# Editing an antibody against a molybdopterin synthase sulfur carrier

A surface that mixes charges, aromatic rings and loop backbone poses an awkward chemical problem: a binder must cover the greasy parts without burying polar groups that have no partner. The target here was the molybdopterin synthase sulfur carrier subunit from Pseudomonadota, and the binder was an antibody Fv. All structures and outcomes were model predictions, so experiments might show different effects on binding.

Target sequence: MLQVDLSFDLQHFSHGLESLQIEAATVRELLEKLDIRFPGLSAKIQKDMAVTINGVIYEDALLEPIEDGSEIYFIPKISGG

Starting antibody: VH: QVQLVESGGGLVKPGGSLRLSCAASGFTLGNAWVSWVRQAPGKGLEWVGRILKKSNGFTTDYAAPVKGRFTFSRDDSKNTLYLQMSSLKTEDTALYYCTTYEAGKLEDEPPEEYWGQGTLVTVSS VL: DIQMTQSPSSLSASVGDRVTITCRASQSISRALNWYQQKPGKAPKFLIYAASYLQGGVPSRFRGSGSGTDFTLTISSLQPEDFATYYCQQFFDYTWTFGQGTKVEIK

The two are predicted to dock like this:
């Protein structure tokens, strides 16, 4: 089980849910499962957010593996011009 | 176990004011998104507005026909949300429901939504 | 606001019939659409979440499908308890608007 924390900007899509527990082995699988539950969430994350896995920031993370028990949260992407 | 009870409906003249209550038992209202939905006699459902939960700063949204005339307020000690209605019009005549929505915290947990029985507001001369 | 248009506004059907109700959004809403059932004198009942997921206790004869702008609710074999008004609701934006309703009546 992953602990996934949703920032305020994402909570519109999660209908106020601040965190959830979900199983996924990669960031892609995680985003797919999130979007099934919360239509539009994956698109918002991919457009505007970087993925943090256990405190490590991944801006292009879709294939990154995720260890069971990881903490996941999202932060705004750095504008790269 | 979860219950929502609306109250405060009644007969009021156009231009008047009325305060509806949504009292909850079995959960804490400040921990859920709460919406008001109304239904004119013999008509369909109409979304009226929503207040987000405490962690969302209790942000509010209103439907265009009621914006500026309806406002939310709350009393946490009574676990009650209020809908203050002012400048009432005959087209505001409806049964007013409050509803709560709570997304599941676990992967397989569906969202839960609860409805009250409604309180009738009649705006008539 | 995103407008939701249901079709038909009403229909007559017999027990055992297959019933199909459609809902069209004025813009793409992905799968952000709920379905409700309402019987006279009762509060609406939450039927389907996010286009296709049945809520607990909803009979398997109910089925939702669609994405984007076009959605359907199908009742595969209408039962006496299914005579009701059905509403779609979008939850794509900050205003969660309903369709106008489809009344299903006994023939």
């Amino acid at each position: 089980m992953l602990q996934v924390d949703l920032s305020f900007d994402l909570q519109h899509f999660s209908h106020g849910l601040e965190s959830l527990q979900i199983e996924a082995a990669t960031v892609r699988e995680l985003l797919e499962k999130l979007d099934i539950r919360f239509p539009g969430l994956s698109a918002k994350i991919q457009k505007d957010m970087a993925v943090t896995i256990n405190g490590v920031i991944y801006e292009d993370a879709l294939l990154e593996p995720i260890e069971d028990g990881s903490e996941i949260y999202f932060i705004p992407k750095i504008s790269g011009g | 176990q979860v219950q929502l009870v609306e109250s405060g409906g009644g007969l009021v003249k156009p231009g008047g004011s009325l305060r509806l209550s949504c009292a909850a038992s079995g959960f804490t209202l400040g921990n859920a998104w709460v919406s008001w939905v109304r239904q004119a006699p013999g008509k369909g459902l109409e979304w009226v507005g929503r207040i987000l939960k405490k962690s969302n700063g209790f942000t509010t949204d209103y439907a265009a026909p009621v914006k500026g005339r309806f406002t939310f307020s709350r009393d946490d000690s009574k676990n009650t949300l209020y809908l203050q209605m002012s400048s009432l019009k005959t087209e505001d005549t409806a049964l007013y429901y409050c509803t709560t929505y709570e997304a599941g915290k676990l992967e397989d947990e569906p969202p839960e939504e609860y409805w009250g029985q409604g309180t009738l507001v009649t705006v008539s001369s | 606001d995103i407008q939701m248009t249901q079709s038909p506004s009403s229909l007559s059907a017999s027990v055992g019939d297959r019933v199909t109700i459609t809902c069209r959004a004025s813009q793409s809403i992905s799968r952000a659409l709920n379905w409700y059932q309402q019987k006279p004198g009762k509060a609406p009942k939450f039927l389907i979440y996010a286009a296709s997921y049945l809520q607990g206790g909803v009979p398997s004869r109910f089925r939702g499908s669609g994405s984007g702008t076009d959605f359907t609710l199908t009742i595969s074999s209408l039962q006496p308890e299914d005579f009701a008004t059905y509403y779609c609701q979008q939850f794509f934006d900050y205003t969660w608007t309903f369709g106008q309703g489809t009344k299903v009546e006994i023939k």

Numbering runs sequentially along each chain. Antibody residues are labelled heavy or light, and each step was made on the running best and compared with it.

## Step 1: light A50Q/F91L

Light A50Q/F91L, in CDR-L2 and CDR-L3, left predicted binding about unchanged and was not kept. Both original residues had rested against target P39. Light Q50 instead hydrogen-bonded to the backbone of target I36 and R37, while light L91 stayed with target H15 and added a backbone hydrogen bond. Light A32 took over P39, but light Y49 lost R37, so gains and losses may have cancelled.

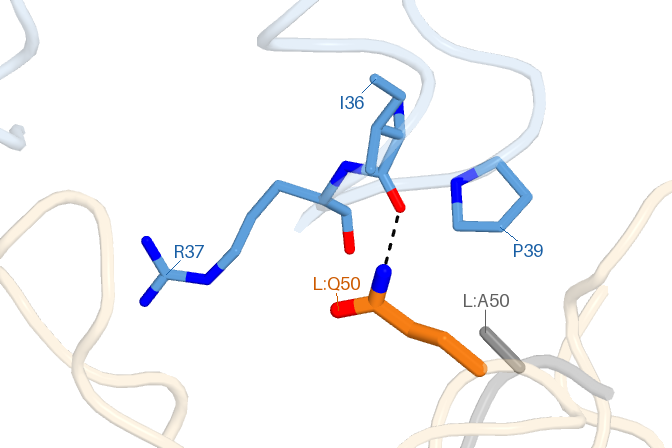
Light A50Q near target I36, R37 and P39, with the old side chain gray, the new one orange and target residues blue. Dashes in these pictures mark polar contacts in a single prediction; the text follows the consensus of the predictions, so the two can differ.

## Step 2: heavy S55R

Heavy S55R, in CDR-H2, came out behind in the prediction and was dropped. The serine had hydrogen-bonded to target E18. Arginine might seem a natural partner for glutamate, but the complex could not be modelled with confidence, so any explanation, such as excess bulk, is tentative.

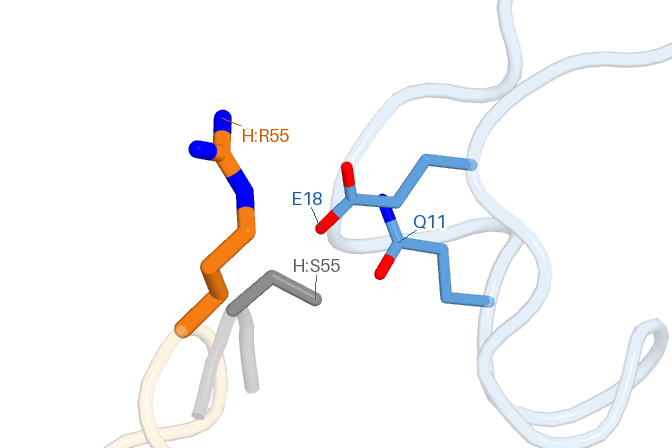
Heavy S55R with target Q11 and E18.

## Step 3: heavy S55D/E107Y

Heavy S55D/E107Y was inferior by the score and was discarded. In CDR-H3, heavy E107 had formed a salt bridge with target K33 and hydrogen-bonded to the backbone of target Q21 and E23. Tyrosine removed that charge, while aspartate put an acid where serine had met target E18. Either could have hurt, but no reliable structure emerged.

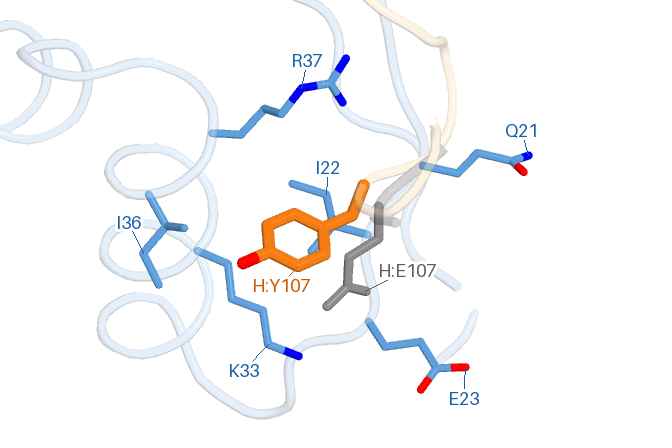
Heavy E107Y with target Q21, I22, E23, K33, I36 and R37.

## Step 4: heavy A103M/E112K

Predicted binding improved with heavy A103M/E112K, both in CDR-H3, and this became the running best. Like the alanine, heavy M103 lay against target L17 and F38, and its longer nonpolar chain plausibly filled that patch better. Heavy E109 gained a backbone hydrogen bond to target R37, and light R31 reached target I36. Heavy 112 had no lasting target contact before or after, though its charge reversal may have contributed.

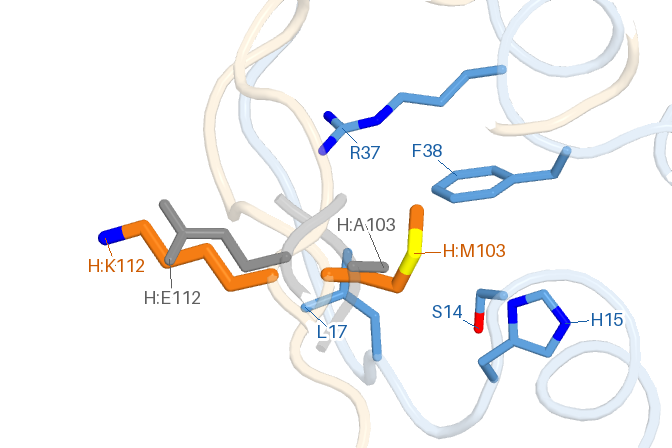
Heavy A103M/E112K with target S14, H15, L17, R37 and F38.

## Step 5: light F92W

Light F92W, in CDR-L3, came out ahead in the prediction and was carried forward. The backbone hydrogen bond to target H12 survived, and the tryptophan also reached target G40. Glycine leaves its backbone exposed, which probably offered the broader ring a surface to cover.

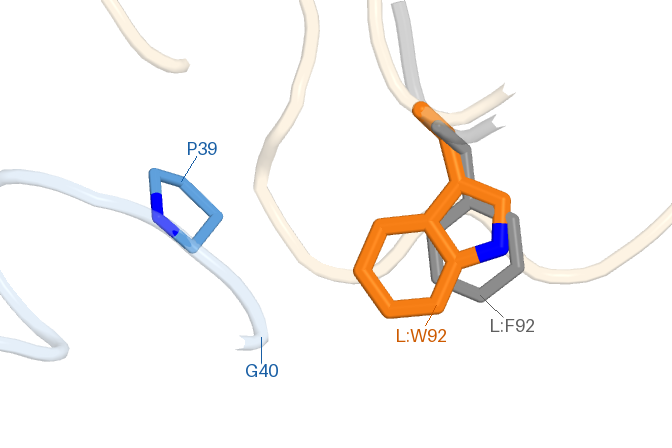
Light F92W with target P39 and G40.

## Step 6: light W92V/W96Q

With light W92V/W96Q, predicted binding was reduced, so both CDR-L3 tryptophans stayed. Light V92 kept the backbone bond to target H12 but lost G40, and light Q96 gave up target H15. Heavy M103 gained H15 while losing target R37. Removing aromatic surface was the likely cost, although the two substitutions cannot be separated.

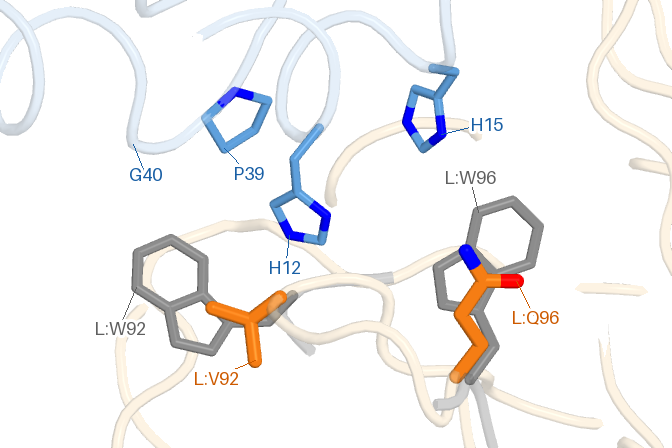
Light W92V/W96Q with target H12, H15, P39 and G40.

## Step 7: heavy N56T/Y101F

Heavy N56T/Y101F scored as inferior and was set aside. In CDR-H2, the shorter threonine still touched target F8 but lacked the asparagine's hydrogen bond to target Q11, which heavy W33 also stopped contacting. In CDR-H3, heavy F101 remained against target H15, joined by heavy M103 and a hydrogen bond from light Y49. The losses at Q11 may have outweighed those gains.

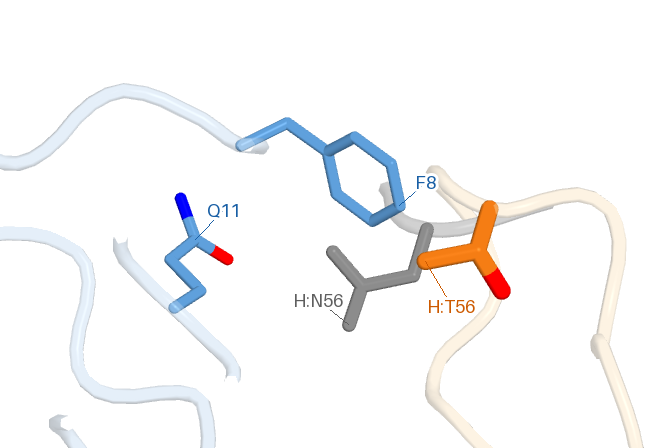
Heavy N56T with target F8 and Q11.

## Step 8: heavy Y101L, light Y94P

Heavy Y101L with light Y94P proved superior by the score and became the running best. Heavy L101 kept the contact with target H15, and light P94, in CDR-L3, kept the one with target H12. Heavy M103 traded target R37 for H15, while framework residue light Y49 both leaned on H15 and hydrogen-bonded to it. Leucine may have made room around the histidine, and proline may have stiffened its loop, but neither was tested alone.

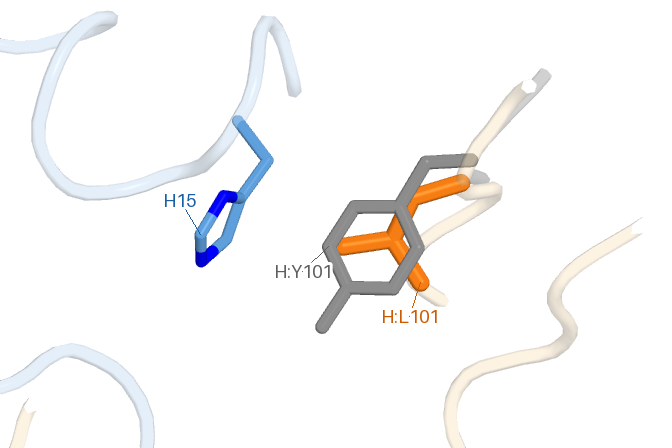
Heavy Y101L with target H15.

## Step 9: heavy S55H/N56I

Heavy S55H/N56I fell far behind in the prediction and was rejected. Heavy H55 touched target F8 instead of bonding to E18, and heavy I56 held neither F8 nor Q11. Heavy K53 and W33 also lost their hold on target G16, suggesting that larger or greasier residues here disturbed the neighbouring contacts too.

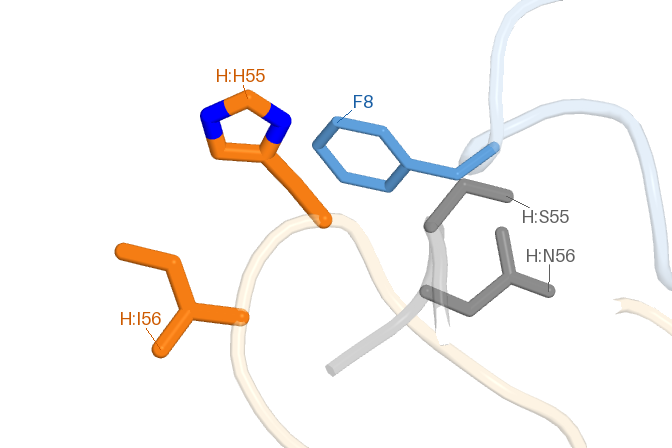
Heavy N56I/S55H with target F8, the old binder laid onto the new pose.

## Step 10: heavy N56H, light F91S

Predicted binding dropped sharply with heavy N56H and light F91S, and neither was kept. The histidine preserved the contact with target F8 and the hydrogen bond to Q11. The serine, replacing a ring against target H15 and P39, only grazed H12 and H15, and light Y49 lost H15 and the target R37 backbone. These contacts implicate light 91, without clearing heavy H56.

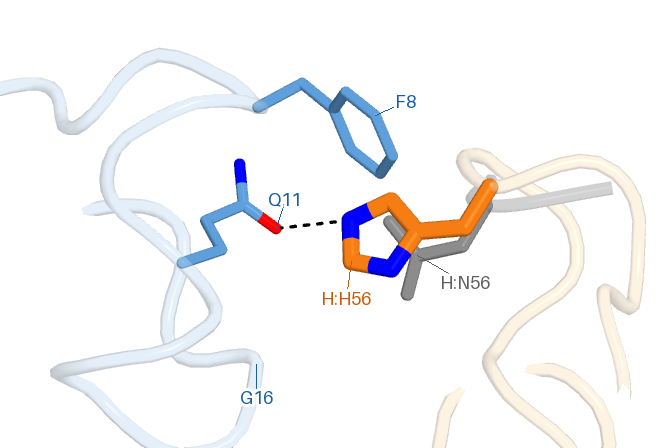
Heavy N56H with target F8, Q11 and G16.

## Step 11: heavy G104D, light D93E

Heavy G104D with light D93E was far inferior by the score and was dropped. Heavy 104, in CDR-H3, kept its backbone hydrogen bond to target R37, and light 93, in CDR-L3, still just brushed target H12. Heavy E107 lost its bond to the target E23 backbone, which hardly explains so large a decline. The loop may have needed glycine's compactness or flexibility.

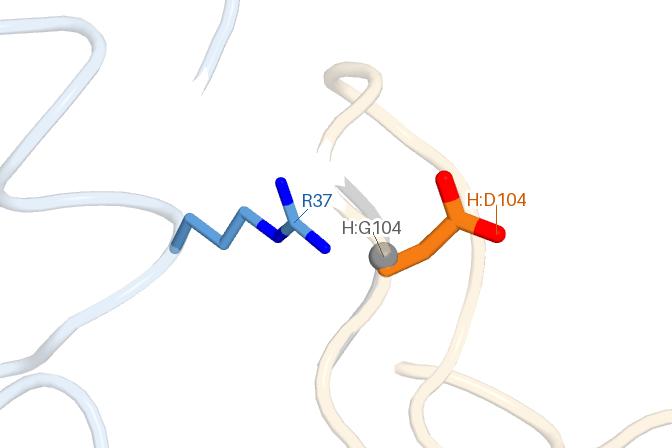
Heavy G104D with target R37.

## Step 12: heavy K53Y/L101N

Heavy K53Y/L101N greatly reduced predicted binding and was discarded. The CDR-H2 lysine had formed a salt bridge with target E18 and a hydrogen bond to the G16 backbone. Tyrosine lost both and bonded to target Q11, while heavy N56 lost its own bond there. The polar heavy N101 scarcely reached target H15, so charge pairing and nonpolar cover probably both suffered.

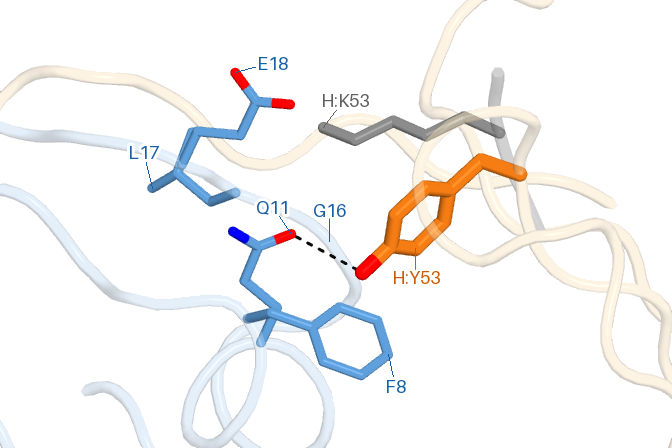
Heavy K53Y with target F8, Q11, G16, L17 and E18.

## Step 13: light F91T

On its own, light F91T came out behind in the prediction, so phenylalanine stayed. Threonine retained target H15 but lost P39, and light Y49 let go of H15, although light W96 gained it. Together with the serine and leucine variants, this suggested that light 91 preferred a sizeable hydrophobic side chain.

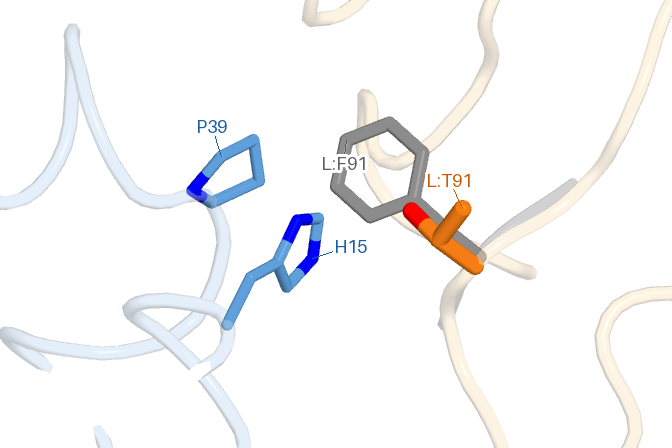
Light F91T with target H15 and P39.

## Step 14: heavy K105E

Heavy K105E, in CDR-H3, made no clear difference to predicted binding and was not adopted. Both residues hydrogen-bonded to target Q21 backbone to backbone, which probably explains why reversing the charge was tolerated. Heavy M103 regained target R37 without evident benefit.

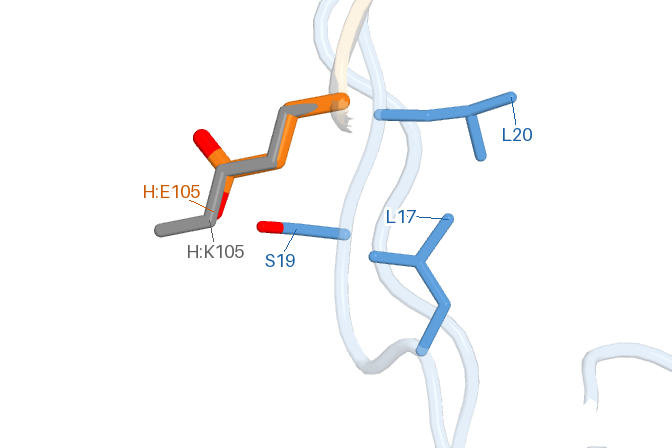
Heavy K105E with target L17, S19 and L20.

## Step 15: heavy L52V/K53M

Heavy L52V/K53M, in CDR-H2, ended far behind in the prediction and was rejected. Heavy V52 still met target F8, but heavy M53 lost target G16 and E18. The hydrogen bonds from heavy S55 and N56 vanished too. Methionine has roughly lysine's shape without its charge, hinting that the charge helped anchor the loop, though valine may share the blame.

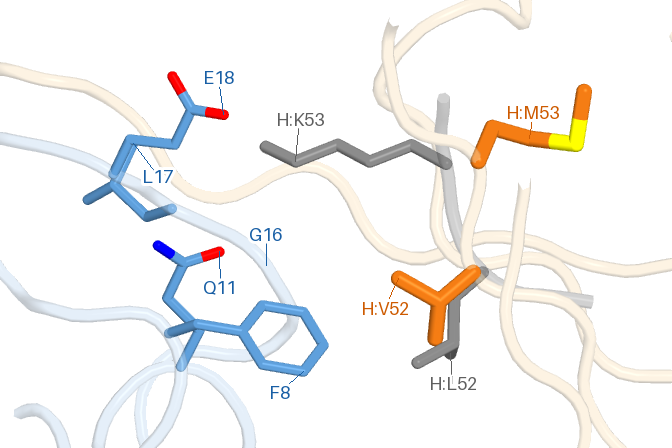
Heavy K53M/L52V with target F8, Q11, G16, L17 and E18.

## Step 16: heavy L106Q, light D93Y

Predicted binding fell with heavy L106Q and light D93Y, and the pair was left out. In CDR-H3, the glutamine kept leucine's contacts with target Q21 and R37 and added a hydrogen bond to Q21. Light Y93 lost a faint touch on target H12, while light W92 gained target P39. The contacts do not explain the decline.

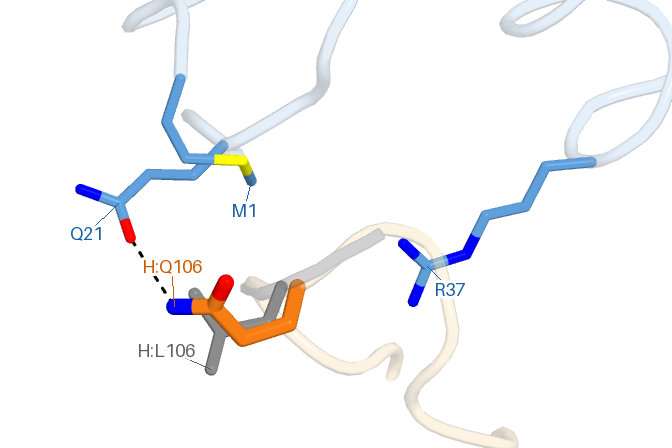
Heavy L106Q with target M1, Q21 and R37.

## Step 17: heavy L101E, light A50K

Heavy L101E with light A50K scored as far inferior and was not kept. Both put charges where nonpolar side chains had met the target, at H15 and P39 respectively. Burying those charges could have been costly, but the modelled complex was too uncertain to tell.

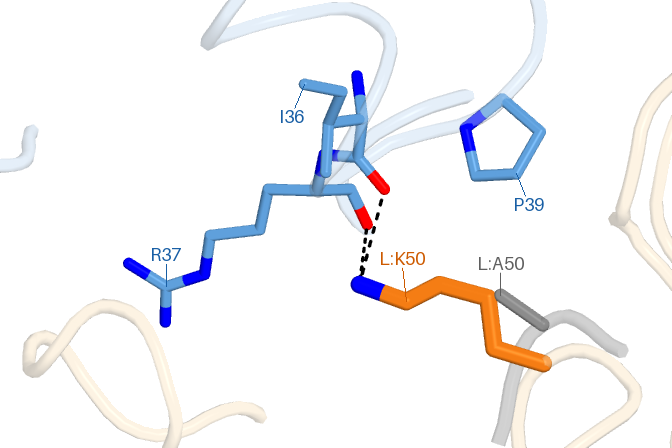
Light A50K with target I36, R37 and P39.

## The final design

The overall best was the design from step 8, carrying heavy Y101L/A103M/E112K and light F92W/Y94P. It came out far ahead of the start in the prediction, with a confidently modelled interface.

Final antibody: VH: QVQLVESGGGLVKPGGSLRLSCAASGFTLGNAWVSWVRQAPGKGLEWVGRILKKSNGFTTDYAAPVKGRFTFSRDDSKNTLYLQMSSLKTEDTALYYCTTLEMGKLEDEPPKEYWGQGTLVTVSS VL: DIQMTQSPSSLSASVGDRVTITCRASQSISRALNWYQQKPGKAPKFLIYAASYLQGGVPSRFRGSGSGTDFTLTISSLQPEDFATYYCQQFWDPTWTFGQGTKVEIK

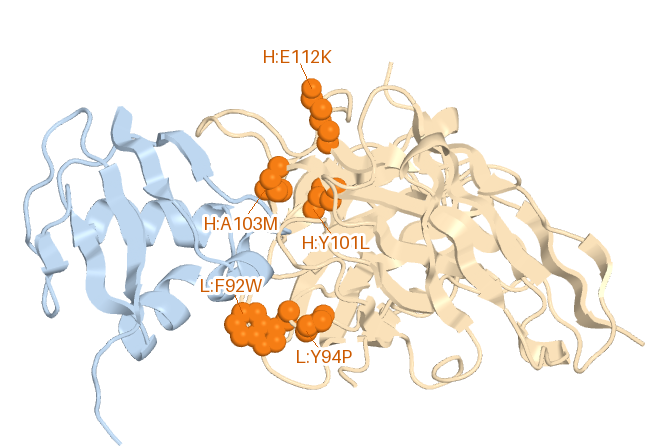
The whole final complex, with the target pale blue, the binder pale orange and side chains that differ from the start as orange spheres.

## What this target wants

The predictions favored hydrophobic and aromatic cover around target H15, supplied by heavy W33, L101 and M103 and light F91, with light Y49 adding a hydrogen bond. Heavy M103 also covered target L17 and F38, light W92 reached target G40, and light P94 sat against target H12. The clearest single-substitution evidence supported tryptophan over phenylalanine at light 92 and phenylalanine over threonine at light 91.

The polar contacts favored keeping the original residues: positively charged heavy K53 and small heavy S55 for target E18, the amide of heavy N56 for target Q11, and acidic heavy E107 for target K33. CDR-H3 held target Q21 and R37 largely through its backbone, with glycine apparently preferred at heavy 104 and either charge tolerated at heavy 105.

The predictions argued against small polar residues at light 91, bulk or an acid at heavy 55, losing the charge at heavy 53, and asparagine or glutamate at heavy 101. Most of these warnings came from paired substitutions, so the role of each individual change remains an inference.